# Mutating a minibinder against a TetR family transcriptional regulator

The target was a TetR family transcriptional regulator from Verrucomicrobiota.

Target sequence: MKTRDRILKIALNRTQQTGFRGFSFRDLADEIGVKSAAIHYHFPTKAELGKELAKRYYESDIAYLQAANDRPPKERVDHFLELFSKTLDDGLFCLFASAASDRDVVPAEMNEYAKTFFGDASKWLEKAFRDADPNGMNGKAGLGDEFVALVYGAFLMAHNNADPELFQKLTTSYRASNLPV

Starting binder sequence: SLRREIDDVRDLIEVFARNTPDREAARRYMDLLDYIASNDAPDERRRAPLRSLRKAVELYAWWHDVPLD

All structures and effects described here were computed, by comparing predicted interfaces, and none was measured.

## Trial 1: Arg4→Gln and Arg28→Ile

In the binder, Arg4 had no stable contact with the target, while Arg28, in helix 2, hydrogen-bonded to target Tyr64 and lay against Glu82. The double mutant ranked higher than the starting design and became the template for further mutation. Gln4 stayed clear of the target, and Ile28 rested on both Tyr64 and Glu82. A compact hydrophobic side chain may have suited this aromatic neighborhood better than a flexible charged one, although neither mutation was tested alone.

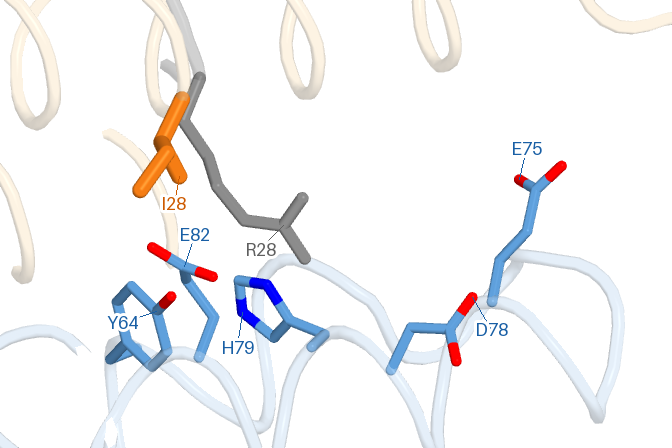
Arg28→Ile near target Tyr64, His79 and Glu82, with the old side chain gray, the new one orange and target residues blue. Dashes in these pictures mark polar contacts in a single prediction; a bond that most other predictions lack is treated as absent in the text.

## Trial 2: Asp11→Ala, Glu24→Arg and Trp63→Lys

Binder Asp11 lay outside the interface, and Glu24 sat near the like charges of target Glu82 and Asp89. Trp63, in helix 3, covered target Leu8, Lys9, Leu12 and Arg56 and hydrogen-bonded to Ser60. Predicted affinity decreased sharply. Arg24 formed a salt bridge with Glu82, while Lys63 turned to target Tyr57 and Asp61. The new charge pairs apparently did not offset the lost ring and the contacts that helix 2 gave up at target Arg71 and Pro72.

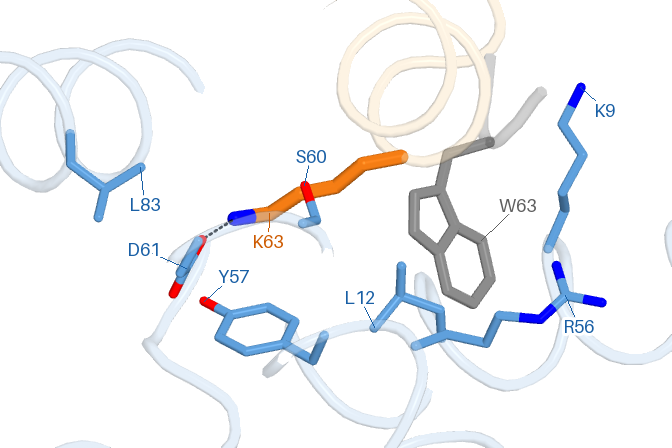
Trp63→Lys among target Lys9, Leu12, Arg56, Tyr57, Ser60 and Asp61.

## Trial 3: Tyr35→Leu and Trp62→Glu

Binder Tyr35 lay along target Asp70, Arg71 and Pro72, hydrogen-bonding to the Asp70 backbone. Trp62 touched target Asp5, Leu8, Lys9 and Arg56. The variant ranked far lower, and no reliable binding position was found. Removing an aromatic ring from each of two separate patches probably cost too much packing.

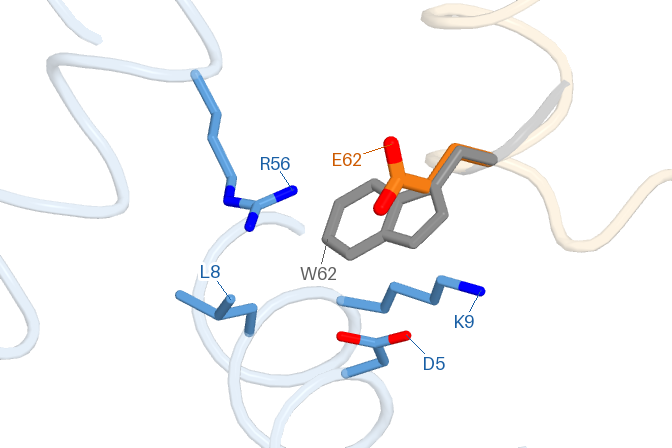
Trp62→Glu, overlaid on the template's pose, beside target Asp5, Leu8, Lys9 and Arg56.

## Trial 4: Glu24→Met, Ile28→Arg, Tyr35→Arg and Leu53→Lys

These mutations replaced the binder's Glu24 near the acidic patch, Ile28 on target Tyr64 and Glu82, Tyr35 on the Asp70–Pro72 stretch, and Leu53 on Ala67. The result was greatly inferior by the score and could not be placed with confidence. Putting positive charges at several packing positions, one beside target Arg71, was a plausible cause.

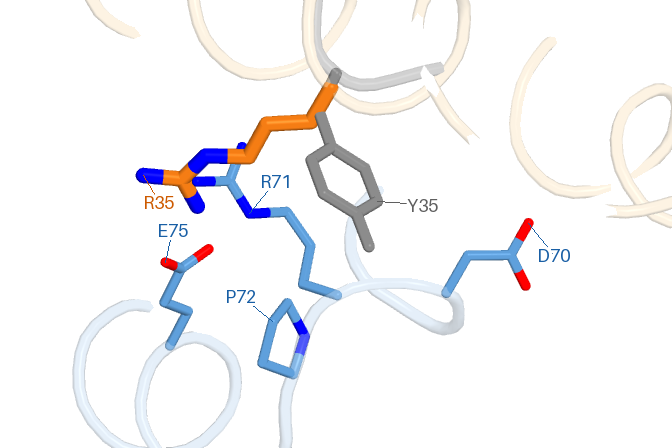
Tyr35→Arg, overlaid on the template's pose, beside target Asp70, Arg71 and Pro72.

## Trial 5: Asp22→Gly, Glu24→Gln, Asn39→Ser and Lys55→Arg

Binder Asp22, in a loop, formed a salt bridge with target Lys86, and Glu24 faced Glu82 and Asp89. Asn39 grazed target Asp70, and Lys55 leaned on Ala63. This variant was predicted to bind much worse, with an uncertain pose. Glycine would have removed the salt bridge and may have loosened the loop, but the four effects could not be separated.

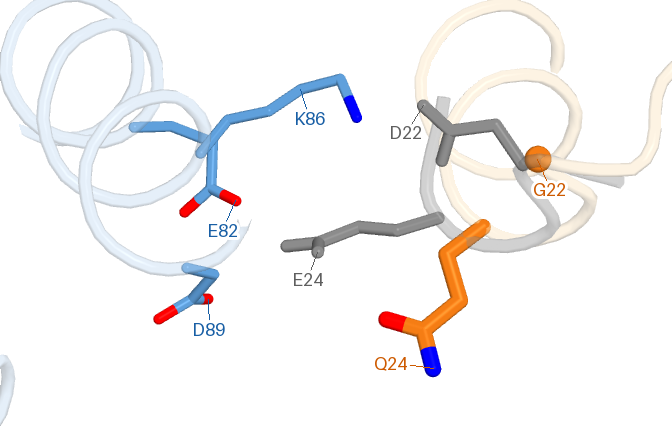
Glu24→Gln and Asp22→Gly, overlaid on the template's pose, near target Glu82, Lys86 and Asp89.

## Trial 6: Glu24→Arg, Tyr29→Phe and Leu59→Gly

Binder Glu24 faced the acidic patch, Tyr29 rested on target Tyr64, and Leu59 lay against target Glu59 and Ser60. The variant came out about level in the prediction, so the template was kept. Arg24 paired with target Glu82 and Asp89, but Phe29 had no lasting contact, Gly59 only brushed Ser60, and binder Lys55 left Ala63. Gains and losses may have cancelled.

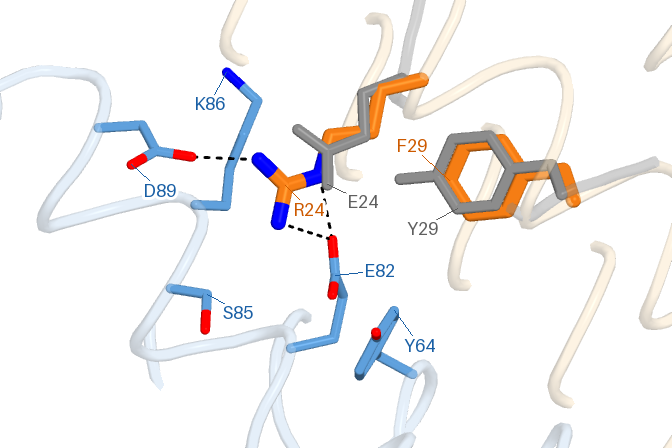
Glu24→Arg and Tyr29→Phe near target Tyr64, Glu82 and Asp89.

## Trial 7: Glu24→Arg and Trp63→Lys

This pair replaced the binder's Glu24 near target Glu82 and its Trp63 on the patch around target Leu12, leaving Asp11 intact. It came out far behind in the prediction. Arg24 again paired with Glu82, and Lys63 with target Asp61, while binder Trp62 lost its hydrogen bonds to target Asp5 and Lys9. The loss in trial 2 had therefore not required Asp11→Ala, and suspicion fell on Lys63 in this background.

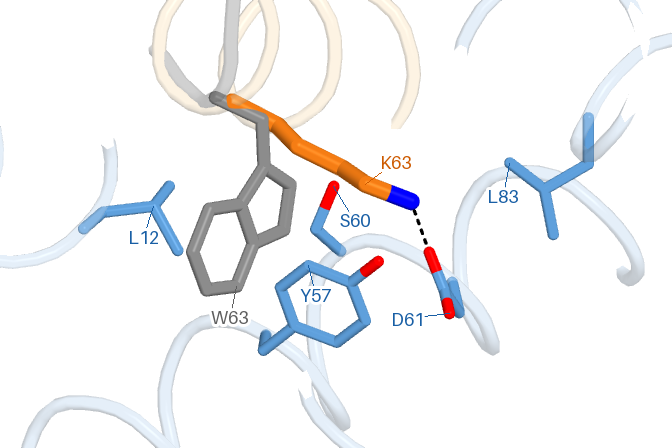
Trp63→Lys, with the old binder overlaid on the new pose, near target Leu12, Tyr57, Ser60 and Asp61.

## Trial 8: Tyr35→Ala and Leu59→Gly

Binder Tyr35 had spanned target Asp70 to Pro72, and Leu59 had covered Glu59 and Ser60. Predicted affinity fell steeply. Ala35 reached only target Arg71, to which binder Asp31 no longer hydrogen-bonded, and Gly59 kept a faint contact with Ser60. Since Gly59 had been tolerated in trial 6, the small, nonpolar alanine seemed the likelier cause.

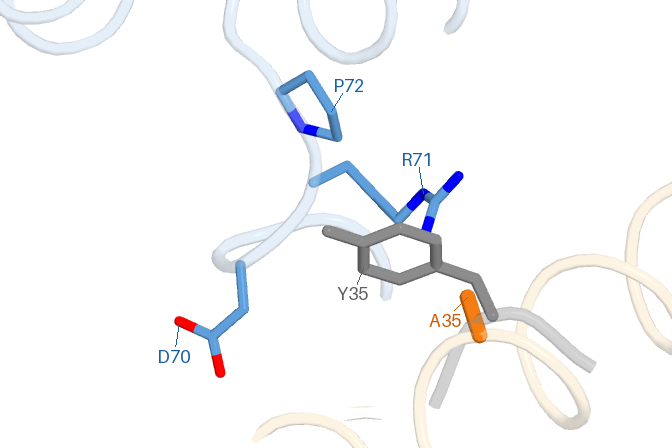
Tyr35→Ala beside target Asp70, Arg71 and Pro72.

## Trial 9: Glu24→Arg and Tyr29→Phe

Binder Glu24, near target Glu82 and Asp89, and Tyr29, on target Tyr64, were mutated with Leu59 left in place. The variant ranked far below the template. Arg24 bridged to both acids and touched target Ser85 and Lys86, while Phe29 lost hold of Tyr64. Trial 6 differed only by Leu59→Gly, so glycine had helped in that combination, for reasons the contacts did not reveal.

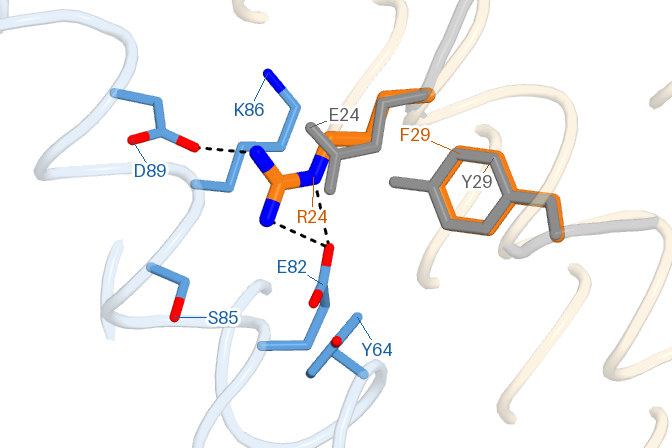
Glu24→Arg and Tyr29→Phe with target Tyr64, Glu82, Ser85, Lys86 and Asp89.

## Trial 10: Glu24→Arg, Asn39→Ser and Leu59→Gly

Binder Glu24 still faced like charges, Asn39 skimmed target Asp70, and Leu59 lay on target Glu59 and Ser60. Predicted affinity increased, and all three mutations entered the template. Arg24 formed salt bridges with target Glu82 and Asp89, Ser39 stood clear, and Gly59 just reached Ser60. Turning repulsion into attraction probably contributed, although trial 9 showed that those bridges were not enough by themselves.

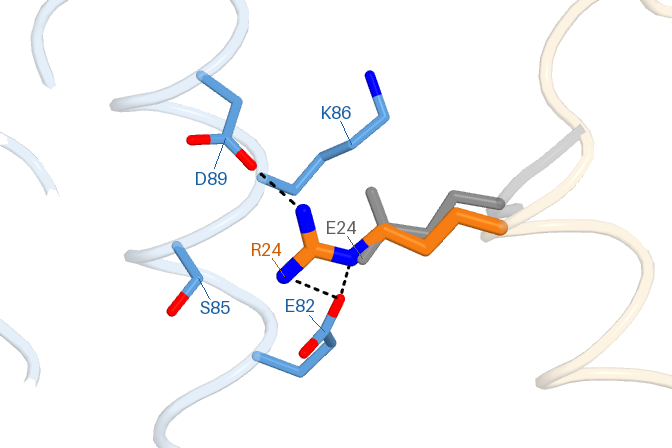
Glu24→Arg facing target Glu82, Ser85, Lys86 and Asp89.

## Trial 11: Asp11→Ala, Pro49→Lys and Trp63→Lys

Binder Asp11 had no target partner, Pro49 in helix 3 touched target Ala67, and Trp63 covered target Lys9, Leu12 and Arg56 while hydrogen-bonding to Ser60. The variant was markedly inferior by the score. Lys49 paired with target Asp70, and Lys63 with Asp61. However, binder Ile28, Leu32 and Tyr35 lost target Glu82, His79 and Pro72 respectively, suggesting that helix 2 sat less well.

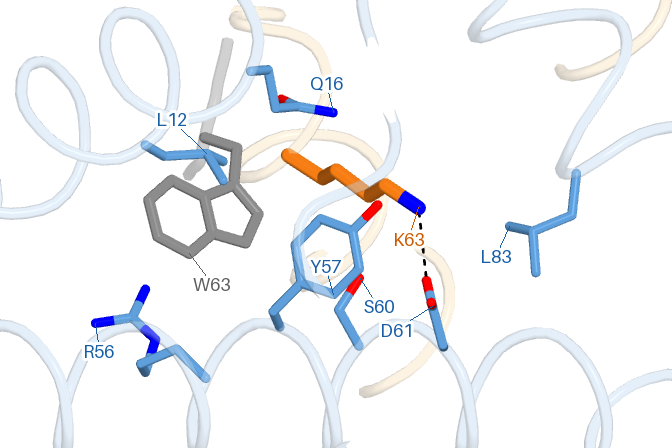
Trp63→Lys near target Leu12, Arg56, Tyr57, Ser60 and Asp61.

## Trial 12: Tyr35→Ala and Trp63→Lys

Here the binder exchanged Tyr35, on target Asp70 to Pro72, and Trp63, on Lys9, Leu12 and Arg56. It was predicted to bind far worse. Lys63 touched target Leu12 and Tyr57 and bridged to Asp61, but Ala35 scarcely reached Arg71, and binder Leu32 left His79. As in trial 8, alanine seemed to offer that stretch of the target too little.

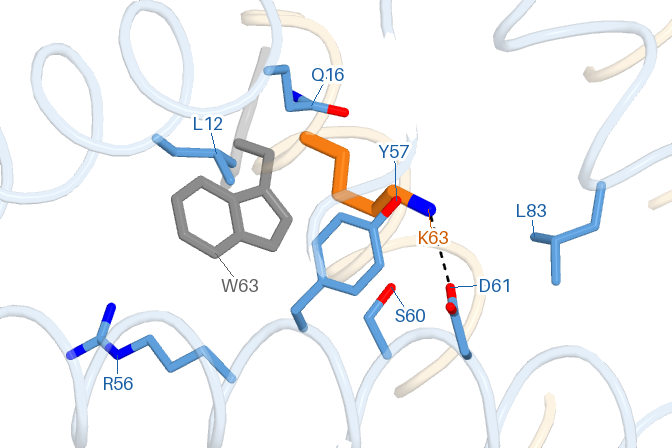
Trp63→Lys with target Leu12, Gln16, Tyr57 and Asp61.

## Trial 13: Arg24→Asn, Ile28→Leu, Pro49→Tyr and Trp63→Tyr

Binder Arg24 paired with target Glu82 and Asp89, Ile28 touched Glu82, Pro49 touched Ala67, and Trp63 occupied the Leu12 patch. The variant ranked much lower and had no dependable pose. Asparagine could not have kept the salt bridges, and tyrosine may have crowded Ala67, but no single cause was established.

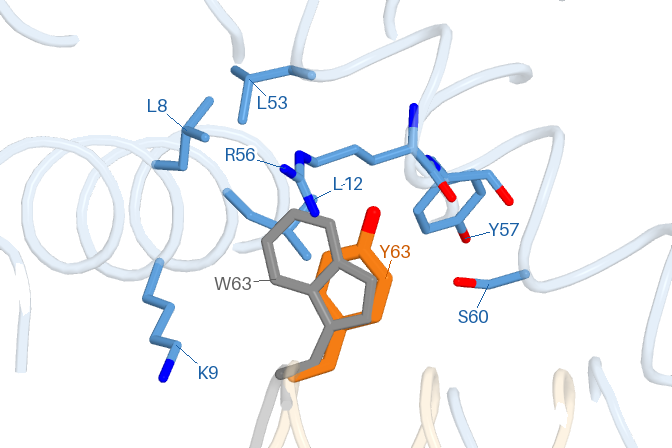
Trp63→Tyr, overlaid on the template's pose, among target Leu8, Lys9, Leu12, Arg56 and Ser60.

## Trial 14: Asp11→Ala and Asp65→Gly

Binder Asp11 was away from the target, whereas Asp65, in the loop after helix 3, formed a salt bridge with target Lys9. Predicted affinity dropped substantially. Gly65 retained only a glancing contact with Lys9, and Ala11 made none. The missing charge pair was the simplest explanation, though an indirect effect of Ala11 remained possible.

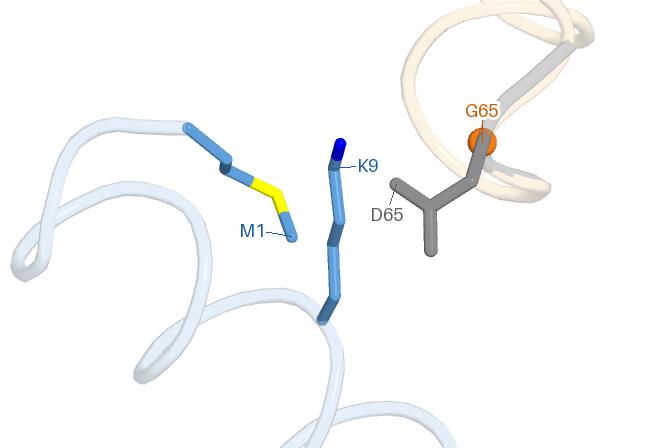
Asp65→Gly near target Met1 and Lys9.

## Trial 15: Pro21→Asp, Tyr29→Phe, Tyr35→Gln and Trp63→Lys

Binder Pro21 made no regular contact, and Tyr29 now only brushed target Tyr64. Tyr35 lay on target Asp70 to Pro72, and Trp63 on Lys9, Leu12 and Arg56. The variant came out ahead in the prediction and became the template.

Asp21 stayed off the target, Phe29 settled on Tyr64, Gln35 hydrogen-bonded to Arg71, and Lys63 lay along Tyr57 and paired with Asp61. Binder Tyr60 and Trp62 gained target Tyr64 and Leu12, and the Gly59 backbone bonded to Ser60, while the salt bridges to target Lys86 and Asp89 disappeared. Helix 3 had made similar contacts in trial 11, so the difference may have lain in helix 2, where Phe29 and Gln35 perhaps suited the arrangement that came with Lys63.

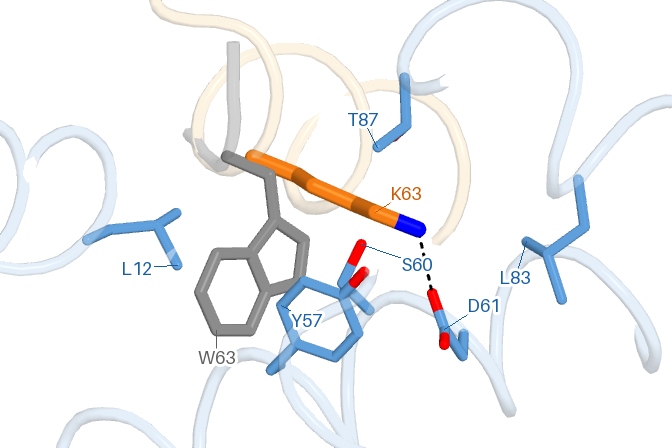
Trp63→Lys, with the old binder overlaid on the new pose, beside target Leu12, Tyr57, Ser60 and Asp61.

## Trial 16: Leu32→Gln and Gln35→Asn

Binder Leu32 rested on target Ala67 and Arg71, and Gln35 hydrogen-bonded to Arg71. The variant fell far behind in the prediction. Gln32 kept only Ala67, and Asn35 hardly reached Arg71, although binder Asp31 gained a salt bridge to it. The shorter amide and the loss of a hydrophobic side chain probably both loosened this region.

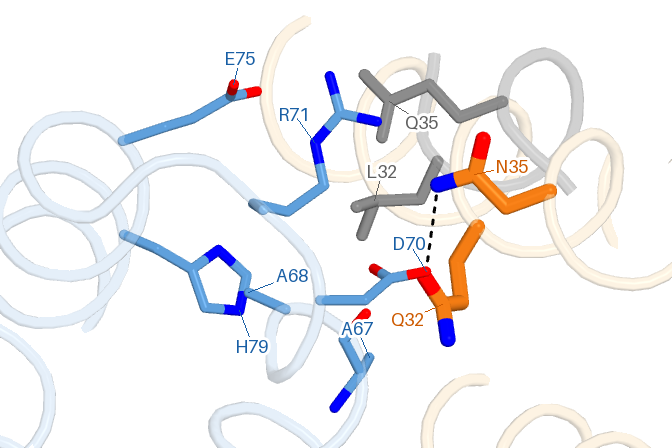
Leu32→Gln and Gln35→Asn near target Ala67, Asp70, Arg71 and His79.

## Trial 17: Pro49→Asn, Ser52→Asn and Ala56→Leu

Along binder helix 3, Pro49 grazed target Asp70, Ser52 lightly touched Ala63, Gln66 and Ala67, and Ala56 sat on Ala63. The variant was predicted to bind much worse. Neither asparagine held a contact. Leu56 reached target Ala63 and Tyr64, while binder Phe29 lost Tyr64, Ile28 lost Glu82 and Leu32 lost Arg71. The bulkier leucine may have displaced helix 2.

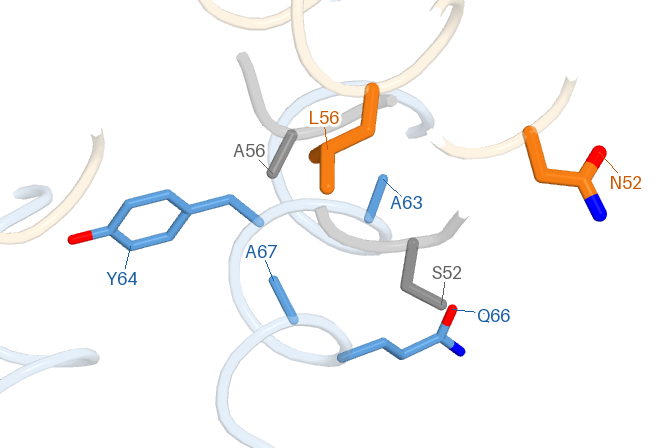
Ala56→Leu and Ser52→Asn opposite target Ala63, Tyr64, Gln66 and Ala67.

## Trial 18: Asp22→Arg, Phe29→Tyr and Gln35→Leu

Binder Asp22 lay at the edge of target Lys86, Phe29 rested on Tyr64, and Gln35 bonded to Arg71. By the score the variant was far inferior, and the template stood. The binder shifted: Arg22 paired with target Asp89 but approached the like charge of Lys86, Tyr29 moved to Ala67, and Leu35 only skimmed Asp70. Repulsion and the lost hydrogen bond to Arg71 were both plausible contributors.

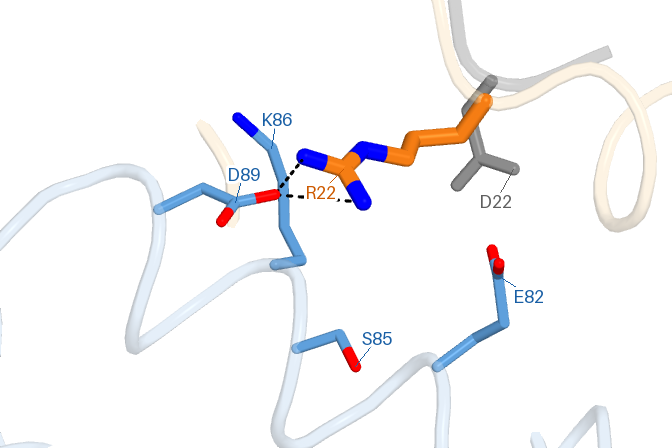
Asp22→Arg, with the old binder overlaid on the new pose, near target Glu82, Lys86 and Asp89.

## The final design and the target's preferences

The best design came from trial 15. It ranked far higher than the start, with a confidently predicted interface, and carried Arg4→Gln, Pro21→Asp, Glu24→Arg, Arg28→Ile, Tyr29→Phe, Tyr35→Gln, Asn39→Ser, Leu59→Gly and Trp63→Lys.

Final binder sequence: SLRQEIDDVRDLIEVFARNTDDRRAARIFMDLLDQIASSDAPDERRRAPLRSLRKAVEGYAWKHDVPLD

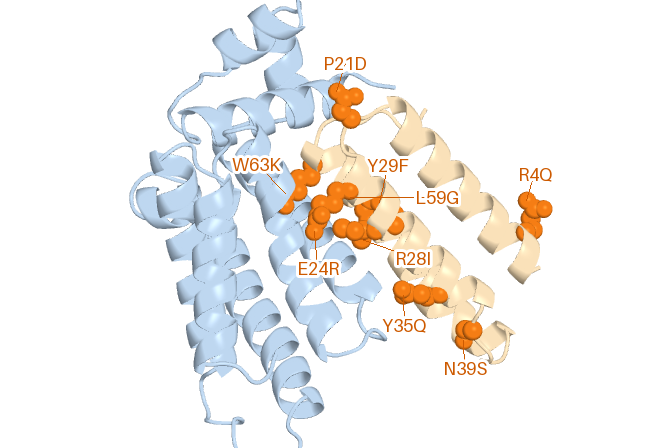
The final complex, with the target pale blue, the binder pale orange and the side chains that differ from the start as orange spheres.

The predictions favored a hydrophobic center, with binder Phe29 and Tyr60 on target Tyr64, Leu32 on Ala67 and Arg71, and Ile28 against Glu82. Small residues at binder positions 56 and 59 suited the surface at target Ala63 and Ser60, and Trp62 covered target Lys9, Leu12, Arg56 and Tyr57. Around these, the favored charges were complementary: binder Arg24 to target Glu82, Lys63 to Asp61, and Asp65 to Lys9. Binder position 35 did best with a side chain able to reach and hydrogen-bond to target Asp70 or Arg71, first tyrosine and later glutamine.

The predictions disfavored variants with short or purely aliphatic residues at binder position 35, a polar residue at 32, bulk at 56, or no acid at 22 or 65, though each was tested alongside other mutations. Added salt bridges did not make up for lost packing, and Lys63 was favored over tryptophan only when accompanied by Asp21, Phe29 and Gln35.